Q: How does a nanobody grip a surface where aromatic and aliphatic side chains lie among charged ones, and displacing water can be either a gain or a cost? The target is a DUF4926 domain-containing protein from Alphaproteobacteria.

Target sequence: MTERPVNEGERTATDAEGQMLREWDGVVLVRALKATAPGNCDAPPDEIPAGTRATAITLLDPERGLFDLECYLDAAGETYAFAHGVGADVRVVERIEDKKAVEI

Starting nanobody: QVQLVESGGGVVQPGRSLRLSCAASGFTDIVIKMGWYRQAPGKQRELVASITITFGFINYADSVKGRFTISRDNSKNTMYLQMNSLKPEDTAVYYCATTTINSRTREEPDHWGQGTQVTVSS

A model of the two together, with the target as the first chain:
């Protein structure tokens, strides 16, 4: 019994509004999430609140759509902490691919 | 082929201003961060300012906060560094740099320009 190979270039999930969520997309949390690591913050909050801007850094579990999220704790994005979240926890607000700075 | 082309360097007196430009082209990977670094004689290269592509978050070295402003033209892959109130300690070669999603470390630039000299002298 063998599983079908997965195309690694198709690492996506679906956000809280039905939009495609991909690694490096900019998102906003639609609910509070528990902080999983401090990032560059000495004392991150226990929970990172709804409304926080984040980058969906790494798809940790494709079947669940679980991402590692880099969550910005101030308006300037100077301080951040990490949380884990699924697509239903976030809303995509910026597509990284729409920001591509490349000519071939 | 990837190209990062800096311009705008020169020699100025203390207290004056310069504006650096970096034109980026030829990338086949998604760029996630752009920045300016500098290296003074006998010193290690240091971050001056960076800007993320998503959300446009900006990080400055403490020594330049309030005096330097990084910006990006979203439509043209061009980054700028406005340098006001220049001091002799700002004298260095200034490098444009980018980090792509394929960088060996996502925190370190993987493409560099050749640099432009800025000299602040009486």
């Amino acid at each position: 019994m063998t599983e079908r190979p997965v195309n690694e270039g198709e690492r996506t999930a679906t956000d809280a509004e039905g939009q495609m969520l991909r690694e490096w997309d900019g998102v906003v949390l639609v609910r509070a999430l528990k902080a999983t690591a401090p990032g560059n913050c000495d004392a991150p909050p226990d929970e990172i609140p709804a409304g926080t801007r984040a980058t969906a850094i790494t798809l940790l579990d494709p079947e669940r759509g679980l991402f590692d999220l880099e969550c910005y704790l101030d308006a300037a994005g100077e301080t951040y902490a990490f949380a884990h979240g699924v697509g239903a926890d976030v809303r995509v607000v910026e597509r990284i691919e729409d920001k591509k700075a490349v000519e071939i | 082929q990837v190209q990062l082309v800096e311009s705008g360097g020169g020699v100025v007196q203390p207290g004056r201003s310069l504006r650096l430009s970096c034109a980026a082209s030829g990338f086949t990977d998604i760029v996630i961060k752009m920045g300016w670094y500098r290296q003074a004689p006998g010193k290690q290269r240091e971050l001056v300012a960076s800007i993320t592509i998503t959300f446009g978050f900006i990080n400055y070295a403490d020594s330049v906060k309030g005096r330097f402003t990084i910006s990006r033209d979203n439509s043209k892959n061009t980054m700028y560094l406005q340098m006001n109130s220049l001091k002799p300690e700002d004298t260095a070669v200034y490098y444009c740099a980018t980090t792509t999603i394929n960088s060996r470390t996502r925190e370190e630039p993987d493409h560099w320009g050749q640099g432009t000299q800025v000299t602040v002298s009486s």

A: The structures and binding effects described here are all computed, not measured. Numbering is sequential along each chain, with no antibody scheme. At the start, binder Ile32, Ile101 and Arg106 gather around target Trp24, while binder Ile30 and Ile53 meet target Ile96. In CDR2, Phe55 and Phe57 share target Arg53 and Tyr72.

Q: Does the Thr54Glu/Arg106Tyr variant bind less or more avidly than the starting design?

A: Far less avidly, by prediction. Binder Thr54 grazes target Glu94 and its neighbours, and binder Arg106 rests on target Trp24. The variant has no reliable placement. A glutamate might be repelled by Glu94, but the two mutations cannot be separated.

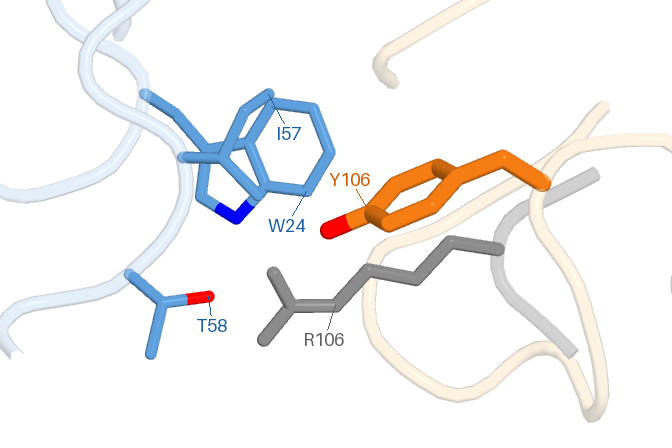
Arg106Tyr is overlaid on the earlier pose, with the old side chain gray, the new one orange, and target Trp24, Ile57 and Thr58 blue. Only one of the repeated predictions is pictured each time, with dashes for its possible hydrogen bonds; the text follows the consensus of the predictions, so the two can differ.

Q: What's the verdict on Phe55Leu/Arg106Tyr?

A: Unfavourable, with much weaker predicted binding. Binder Phe55 lies across target Gly26, Arg53, Ala54, Tyr72, Val93 and Glu94, with a backbone hydrogen bond to Glu94. Leucine may be unable to cover these strands as a flat ring does, though the variant's pose is uncertain and Arg106Tyr could contribute.

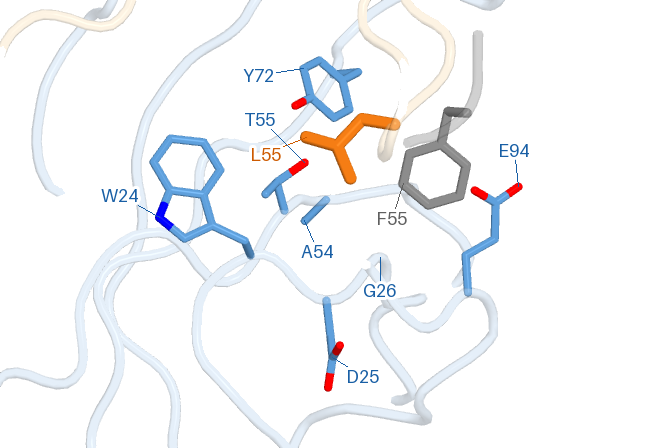
Phe55Leu is overlaid on the earlier pose near target Gly26, Tyr72 and Glu94.

Q: Does Ile30Phe/Phe57Val improve binding?

A: No, it makes predicted binding far worse. Binder Ile30 contacts target Ile96, while binder Phe57 spans target Arg53, Tyr72 and the loop residues Ala76 and Gly77. No dependable complex emerges. Valine may be too short for that span, or the new ring too bulky.

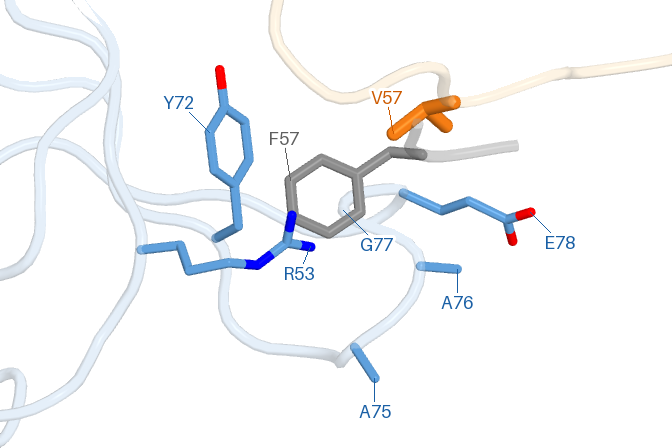
Phe57Val appears beside target Arg53, Tyr72, Ala76 and Gly77.

Q: Is Phe57Gln/Arg106Ile a less or more avid binder than the start?

A: Much less avid in the model, with no settled pose. Polar glutamine replaces the ring against target Tyr72, and a shorter, branched chain replaces the arginine against target Trp24. Either patch could suffer.

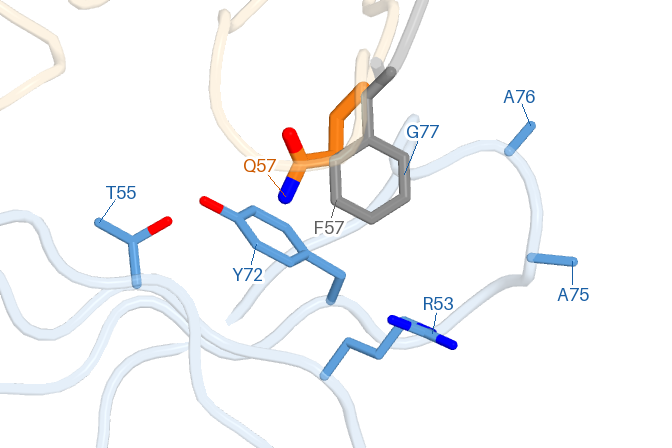
Phe57Gln is shown with target Arg53, Thr55 and Tyr72.

Q: How does Phe27Trp/Thr54Glu fare?

A: Unfavourably, with weaker binding expected. Binder Phe27 only brushes target Ala101, Val102 and Glu103, and the new contacts are unresolved. Both trials with Thr54Glu lose ground, which suggests, without proving it, that an acid is unwelcome near target Glu94.

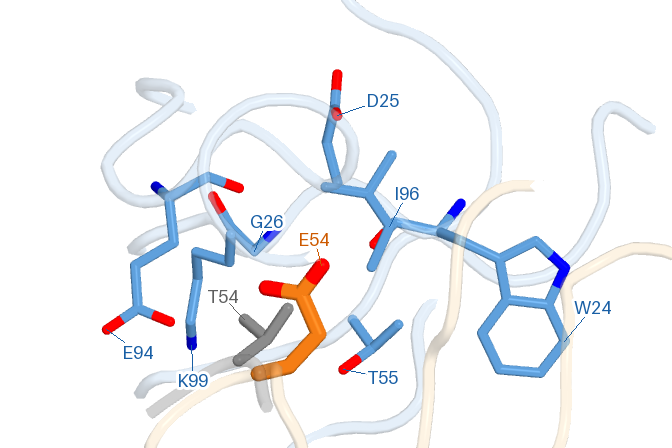
Thr54Glu appears among target Trp24, Asp25, Glu94 and Ile96.

Q: Does Ile53Asp/Phe55Ala strengthen binding?

A: No, computed binding is far worse. Binder Ile53 leans on target Ile96 and Lys99. Aspartate could in principle pair with that lysine, but no credible pose supports this. Both mutations remove nonpolar surface, a likely cost.

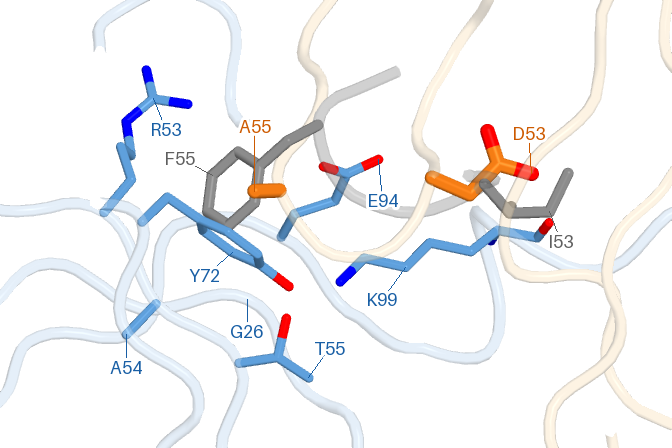
Ile53Asp/Phe55Ala is drawn with target Arg53, Tyr72, Glu94 and Lys99.

Q: Does Asp29Leu/Arg106His bind less or more avidly than the start?

A: About equally avidly, as modelled, so the start remains the best design so far. Binder His106 keeps arginine's contact with target Trp24 and adds target Glu70. Binder Leu29 skims target Glu103, where aspartate had no steady partner, while binder Phe55 loses target Ala54. These small shifts may cancel.

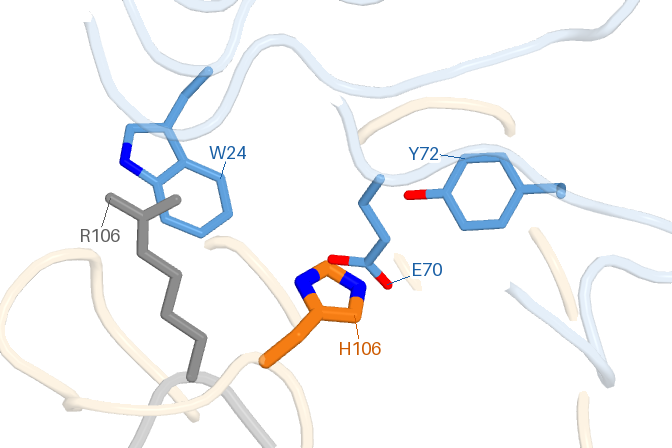
Arg106His is shown near target Trp24, Glu70 and Tyr72, with the old binder laid onto the new pose.

Q: What's the verdict on Phe57Leu/Arg106Trp?

A: Unfavourable: predicted binding weakens. The variant cannot be placed with confidence, so whether tryptophan takes over arginine's contact with target Trp24 is unknown. Leucine stays hydrophobic but may fit target Arg53 and Tyr72 less well than phenylalanine does.

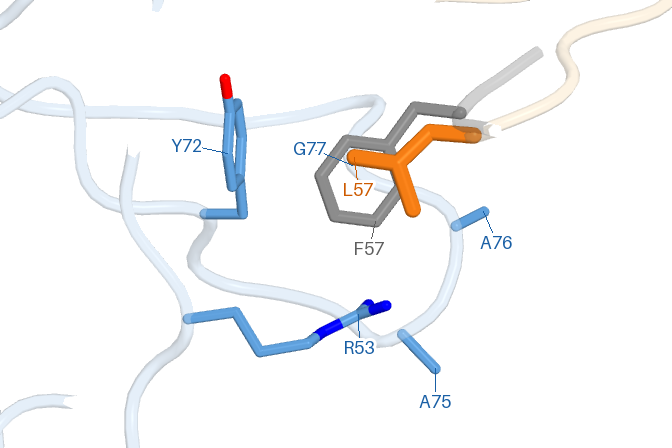
Phe57Leu appears with target Arg53, Tyr72, Ala76 and Gly77.

Q: Does Asp29Leu/Ile101Pro improve binding?

A: Yes, by prediction, and both mutations carry forward in the best design so far. Binder Leu29, like the aspartate, has no lasting contact. In CDR3, Pro101 sits against target Trp24 as isoleucine did, and binder Thr54 gains a hydrogen bond to that tryptophan's backbone. Proline suits aromatic faces and may stiffen the loop, but its share is not isolated.

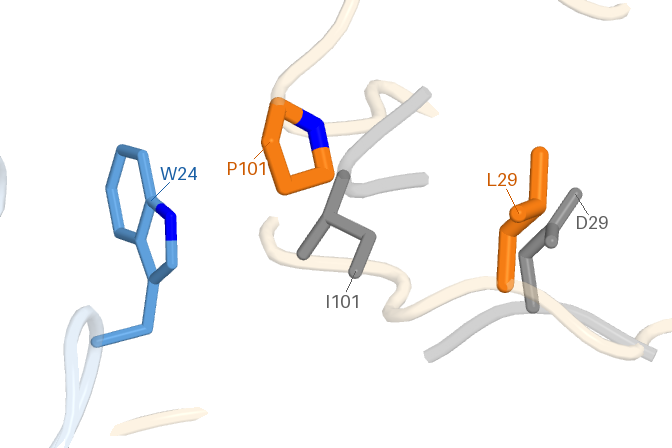
Asp29Leu/Ile101Pro is shown with target Trp24.

Q: Does Phe55His/Phe57Ala bind less or more avidly than that new design?

A: Far less avidly, the prediction says, and its pose is unclear. Both rings against target Arg53 and Tyr72 change together. Histidine is smaller and more polar, and alanine leaves only a methyl group, so much of the packing probably disappears.

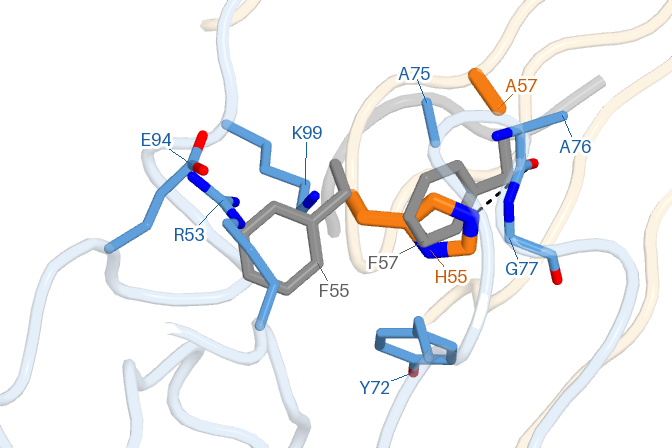
Phe55His/Phe57Ala is drawn beside target Arg53, Tyr72 and Glu94.

Q: How does Ile30Leu/Phe55Glu come out?

A: Unfavourably, with much weaker computed binding and no trustworthy pose. Leucine only reshapes the side chain touching target Ile96. The likelier culprit is glutamate, which swaps a ring for a negative charge beside target Glu94.

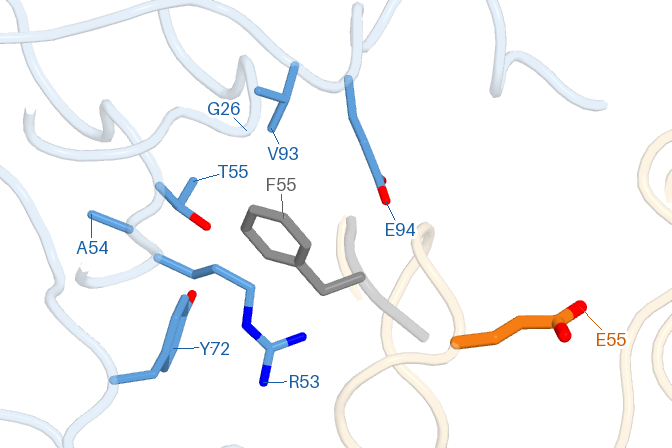
Phe55Glu is overlaid on the earlier pose near target Arg53, Val93 and Glu94.

Q: Does Ile30Val/Phe55Ala help binding?

A: No, it is expected to make binding far worse. Valine trims the side chain meeting target Ile96, and alanine removes the ring over target Gly26 and Tyr72. The new contacts are unknown, but no charge is added, so lost packing may be enough to explain the drop.

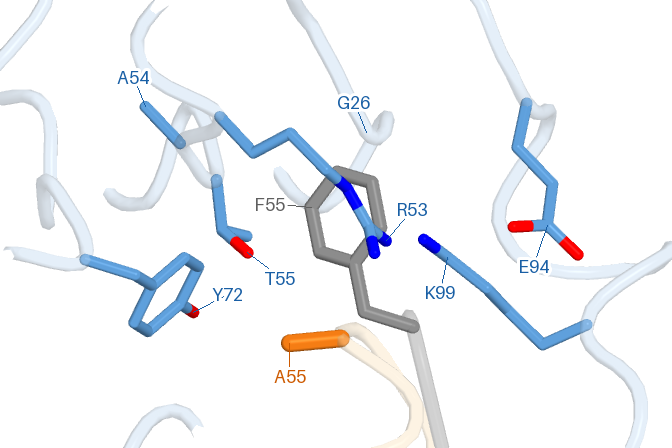
Phe55Ala appears with target Gly26, Arg53, Ala54 and Tyr72.

Q: Is Leu29Ser/Thr54Leu less or more avid than the best design so far?

A: More avid in the prediction, and both mutations are kept. Binder Thr54 touched target Glu94 and hydrogen-bonded to the backbone of target Trp24. Leucine gives up that bond but nestles against target Gly26, Thr55, Glu94 and Ile96, and binder Ile30 gains target Trp24. Broader packing plausibly outweighs the lost bond, although binder Ser29, now just brushing target Ile104, may contribute.

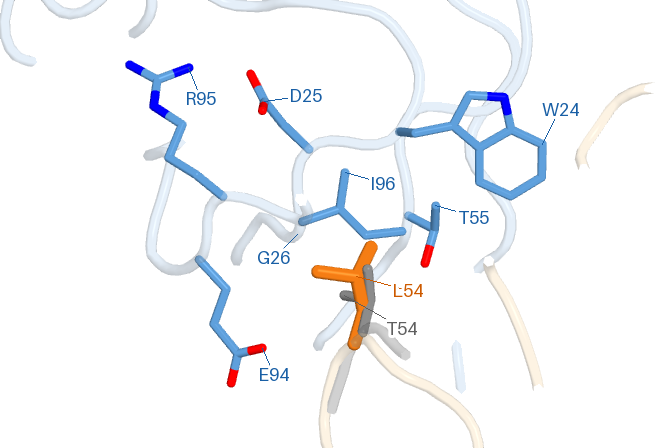
Thr54Leu is shown among target Gly26, Thr55, Glu94 and Ile96.

Q: What's the verdict on Met34Ile/Glu108Gln?

A: Neutral. Predicted binding is about unchanged, and neither mutation is kept. Binder position 34 loses a faint contact with target Ala101, and binder position 108 has no steady partner either way. Binder Asn77 gains target Ile104 while binder Arg106 leaves target Trp24, perhaps an even trade.

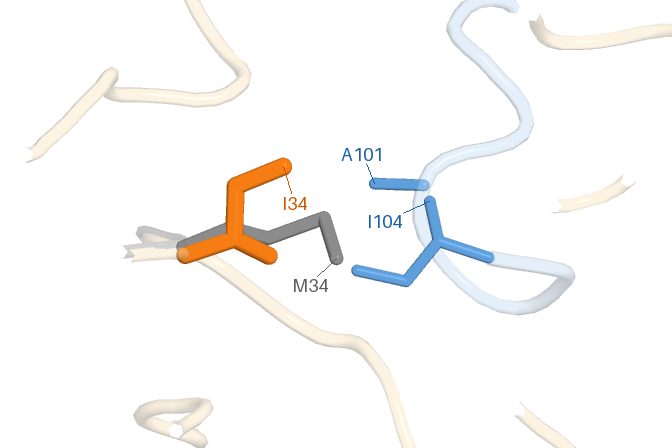
Met34Ile is drawn with target Ala101 and Ile104.

Q: Does Ile53Glu/Phe55Asn improve binding?

A: No, modelled binding is far worse. In the best design so far, binder Ile53 contacts target Ile96 and Ala101, and binder Phe55 still covers the strands. The variant has no convincing pose. Both replacements are polar and probably cost more to strip of water than they recover in contacts.

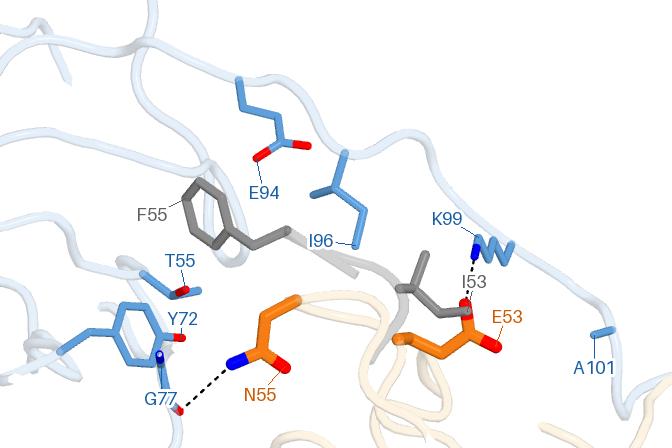
Ile53Glu/Phe55Asn appears near target Tyr72, Glu94, Ile96 and Ala101.

Q: Does Ile53Met/Arg106Trp bind less or more avidly than the best design so far?

A: More avidly, as computed, and both mutations carry forward. Binder Arg106 lay on target Trp24 and formed a salt bridge with target Glu70. Tryptophan forfeits the bridge but reaches both Trp24 and target Ile57, a nonpolar patch that plausibly suits its broad ring. Binder Met53 keeps target Ile96 but not Ala101, and binder Leu54 adds target Asp25 and Arg95. Neither mutation can take sole credit, though the earlier loss with Phe57Leu/Arg106Trp now looks more likely to stem from the leucine.

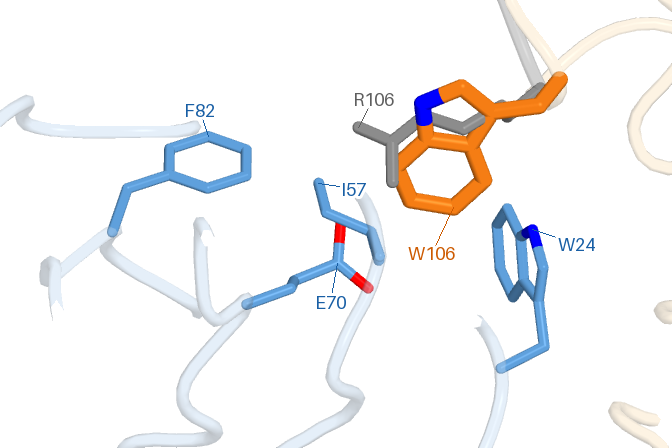
Arg106Trp is shown with target Trp24, Ile57, Glu70 and Phe82.

Q: What's the verdict on Ile32Val/Phe57Gln?

A: Unfavourable, with far weaker predicted binding and no reliable geometry. Valine shortens a side chain touching target Trp24, and glutamine again replaces the ring beside target Ala76 and Gly77. Phe57Gln accompanies large losses with different partners, which casts suspicion on it.

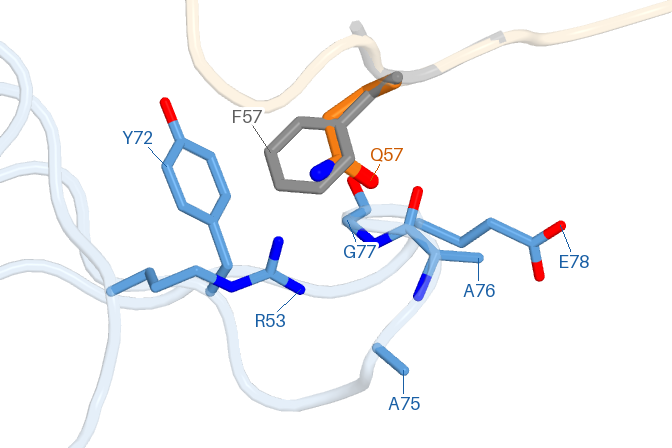
Phe57Gln is overlaid on the earlier pose beside target Arg53, Tyr72 and Ala76.

Q: Does Leu54His/Phe55Asp strengthen binding?

A: No, it makes expected binding much worse. Binder Leu54 and Phe55 together cover target Gly26 and the surrounding strands. The replacements cannot be located reliably, but polar groups probably match that packing poorly, and aspartate may be repelled by target Glu94.

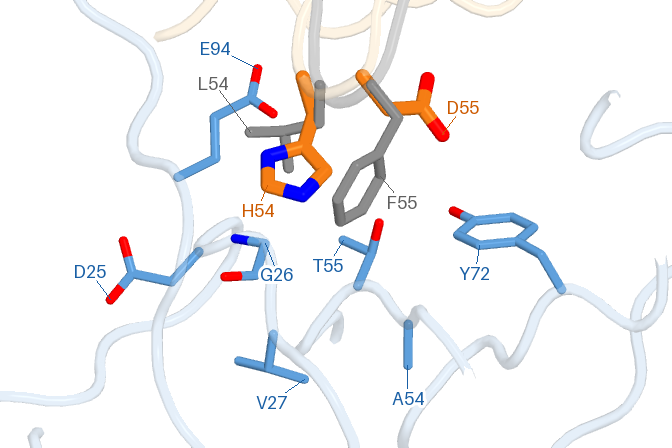
Leu54His/Phe55Asp is overlaid on the earlier pose near target Asp25, Gly26 and Glu94.

Q: Does Val31Trp/Phe55Leu bind less or more avidly than the best design so far?

A: Far less avidly, by prediction, with the pose unresolved. Binder Val31 makes only glancing contact with target Ile96 and Ala101, and tryptophan may not fit there. Leucine again removes the ring against target Arg53 and Tyr72, suggesting that hydrophobicity alone is insufficient.

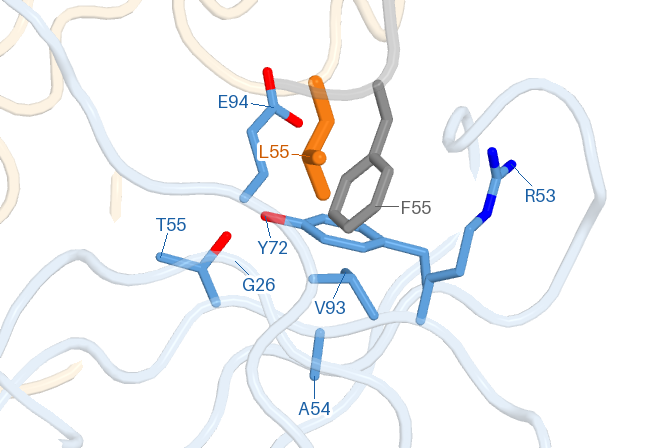
Phe55Leu appears among target Gly26, Arg53, Tyr72 and Val93.

Q: Which design ranks highest overall?

A: The one carrying Asp29Ser/Ile53Met/Thr54Leu/Ile101Pro/Arg106Trp relative to the start. It is predicted to bind far better, and its interface is modelled with confidence.

Its sequence: QVQLVESGGGVVQPGRSLRLSCAASGFTSIVIKMGWYRQAPGKQRELVASITMLFGFINYADSVKGRFTISRDNSKNTMYLQMNSLKPEDTAVYYCATTTPNSRTWEEPDHWGQGTQVTVSS

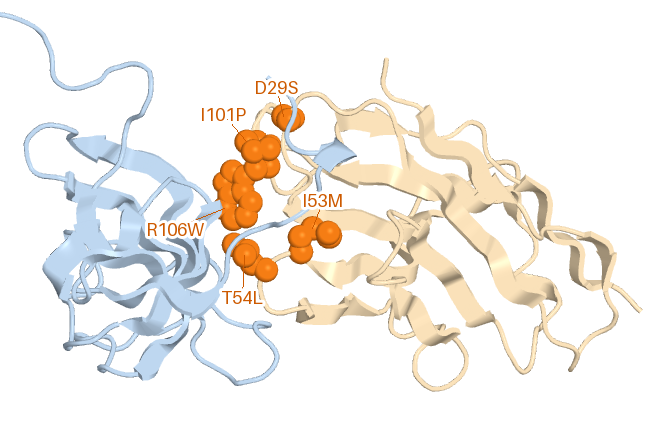
The whole final complex shows the target in pale blue and the binder in pale orange, with side chains that differ from the start as orange spheres.

Q: What does this target want from a binder?

A: The predictions favour a hydrophobic CDR2. Binder Phe55 covers the target's strands and makes a backbone hydrogen bond to target Glu94, while binder Phe57 reaches from target Arg53 and Tyr72 to the adjoining loop. Beside them, binder Leu54 fills the space between target Gly26 and Ile96, and a nonpolar residue such as methionine at binder position 53 also meets Ile96.

They also favour surrounding target Trp24 with nonpolar side chains: binder Ile30, Ile32, Pro101 and Trp106, the last extending to target Ile57. Binder positions 29, 34 and 108 appear to carry little of the interface.

Because the mutations come in pairs, these individual preferences remain inferences. Still, every variant lacking either CDR2 phenylalanine ranks lower, so the predictions argue against shrinking those rings or making them polar, and against acidic side chains at binder positions 53 to 55.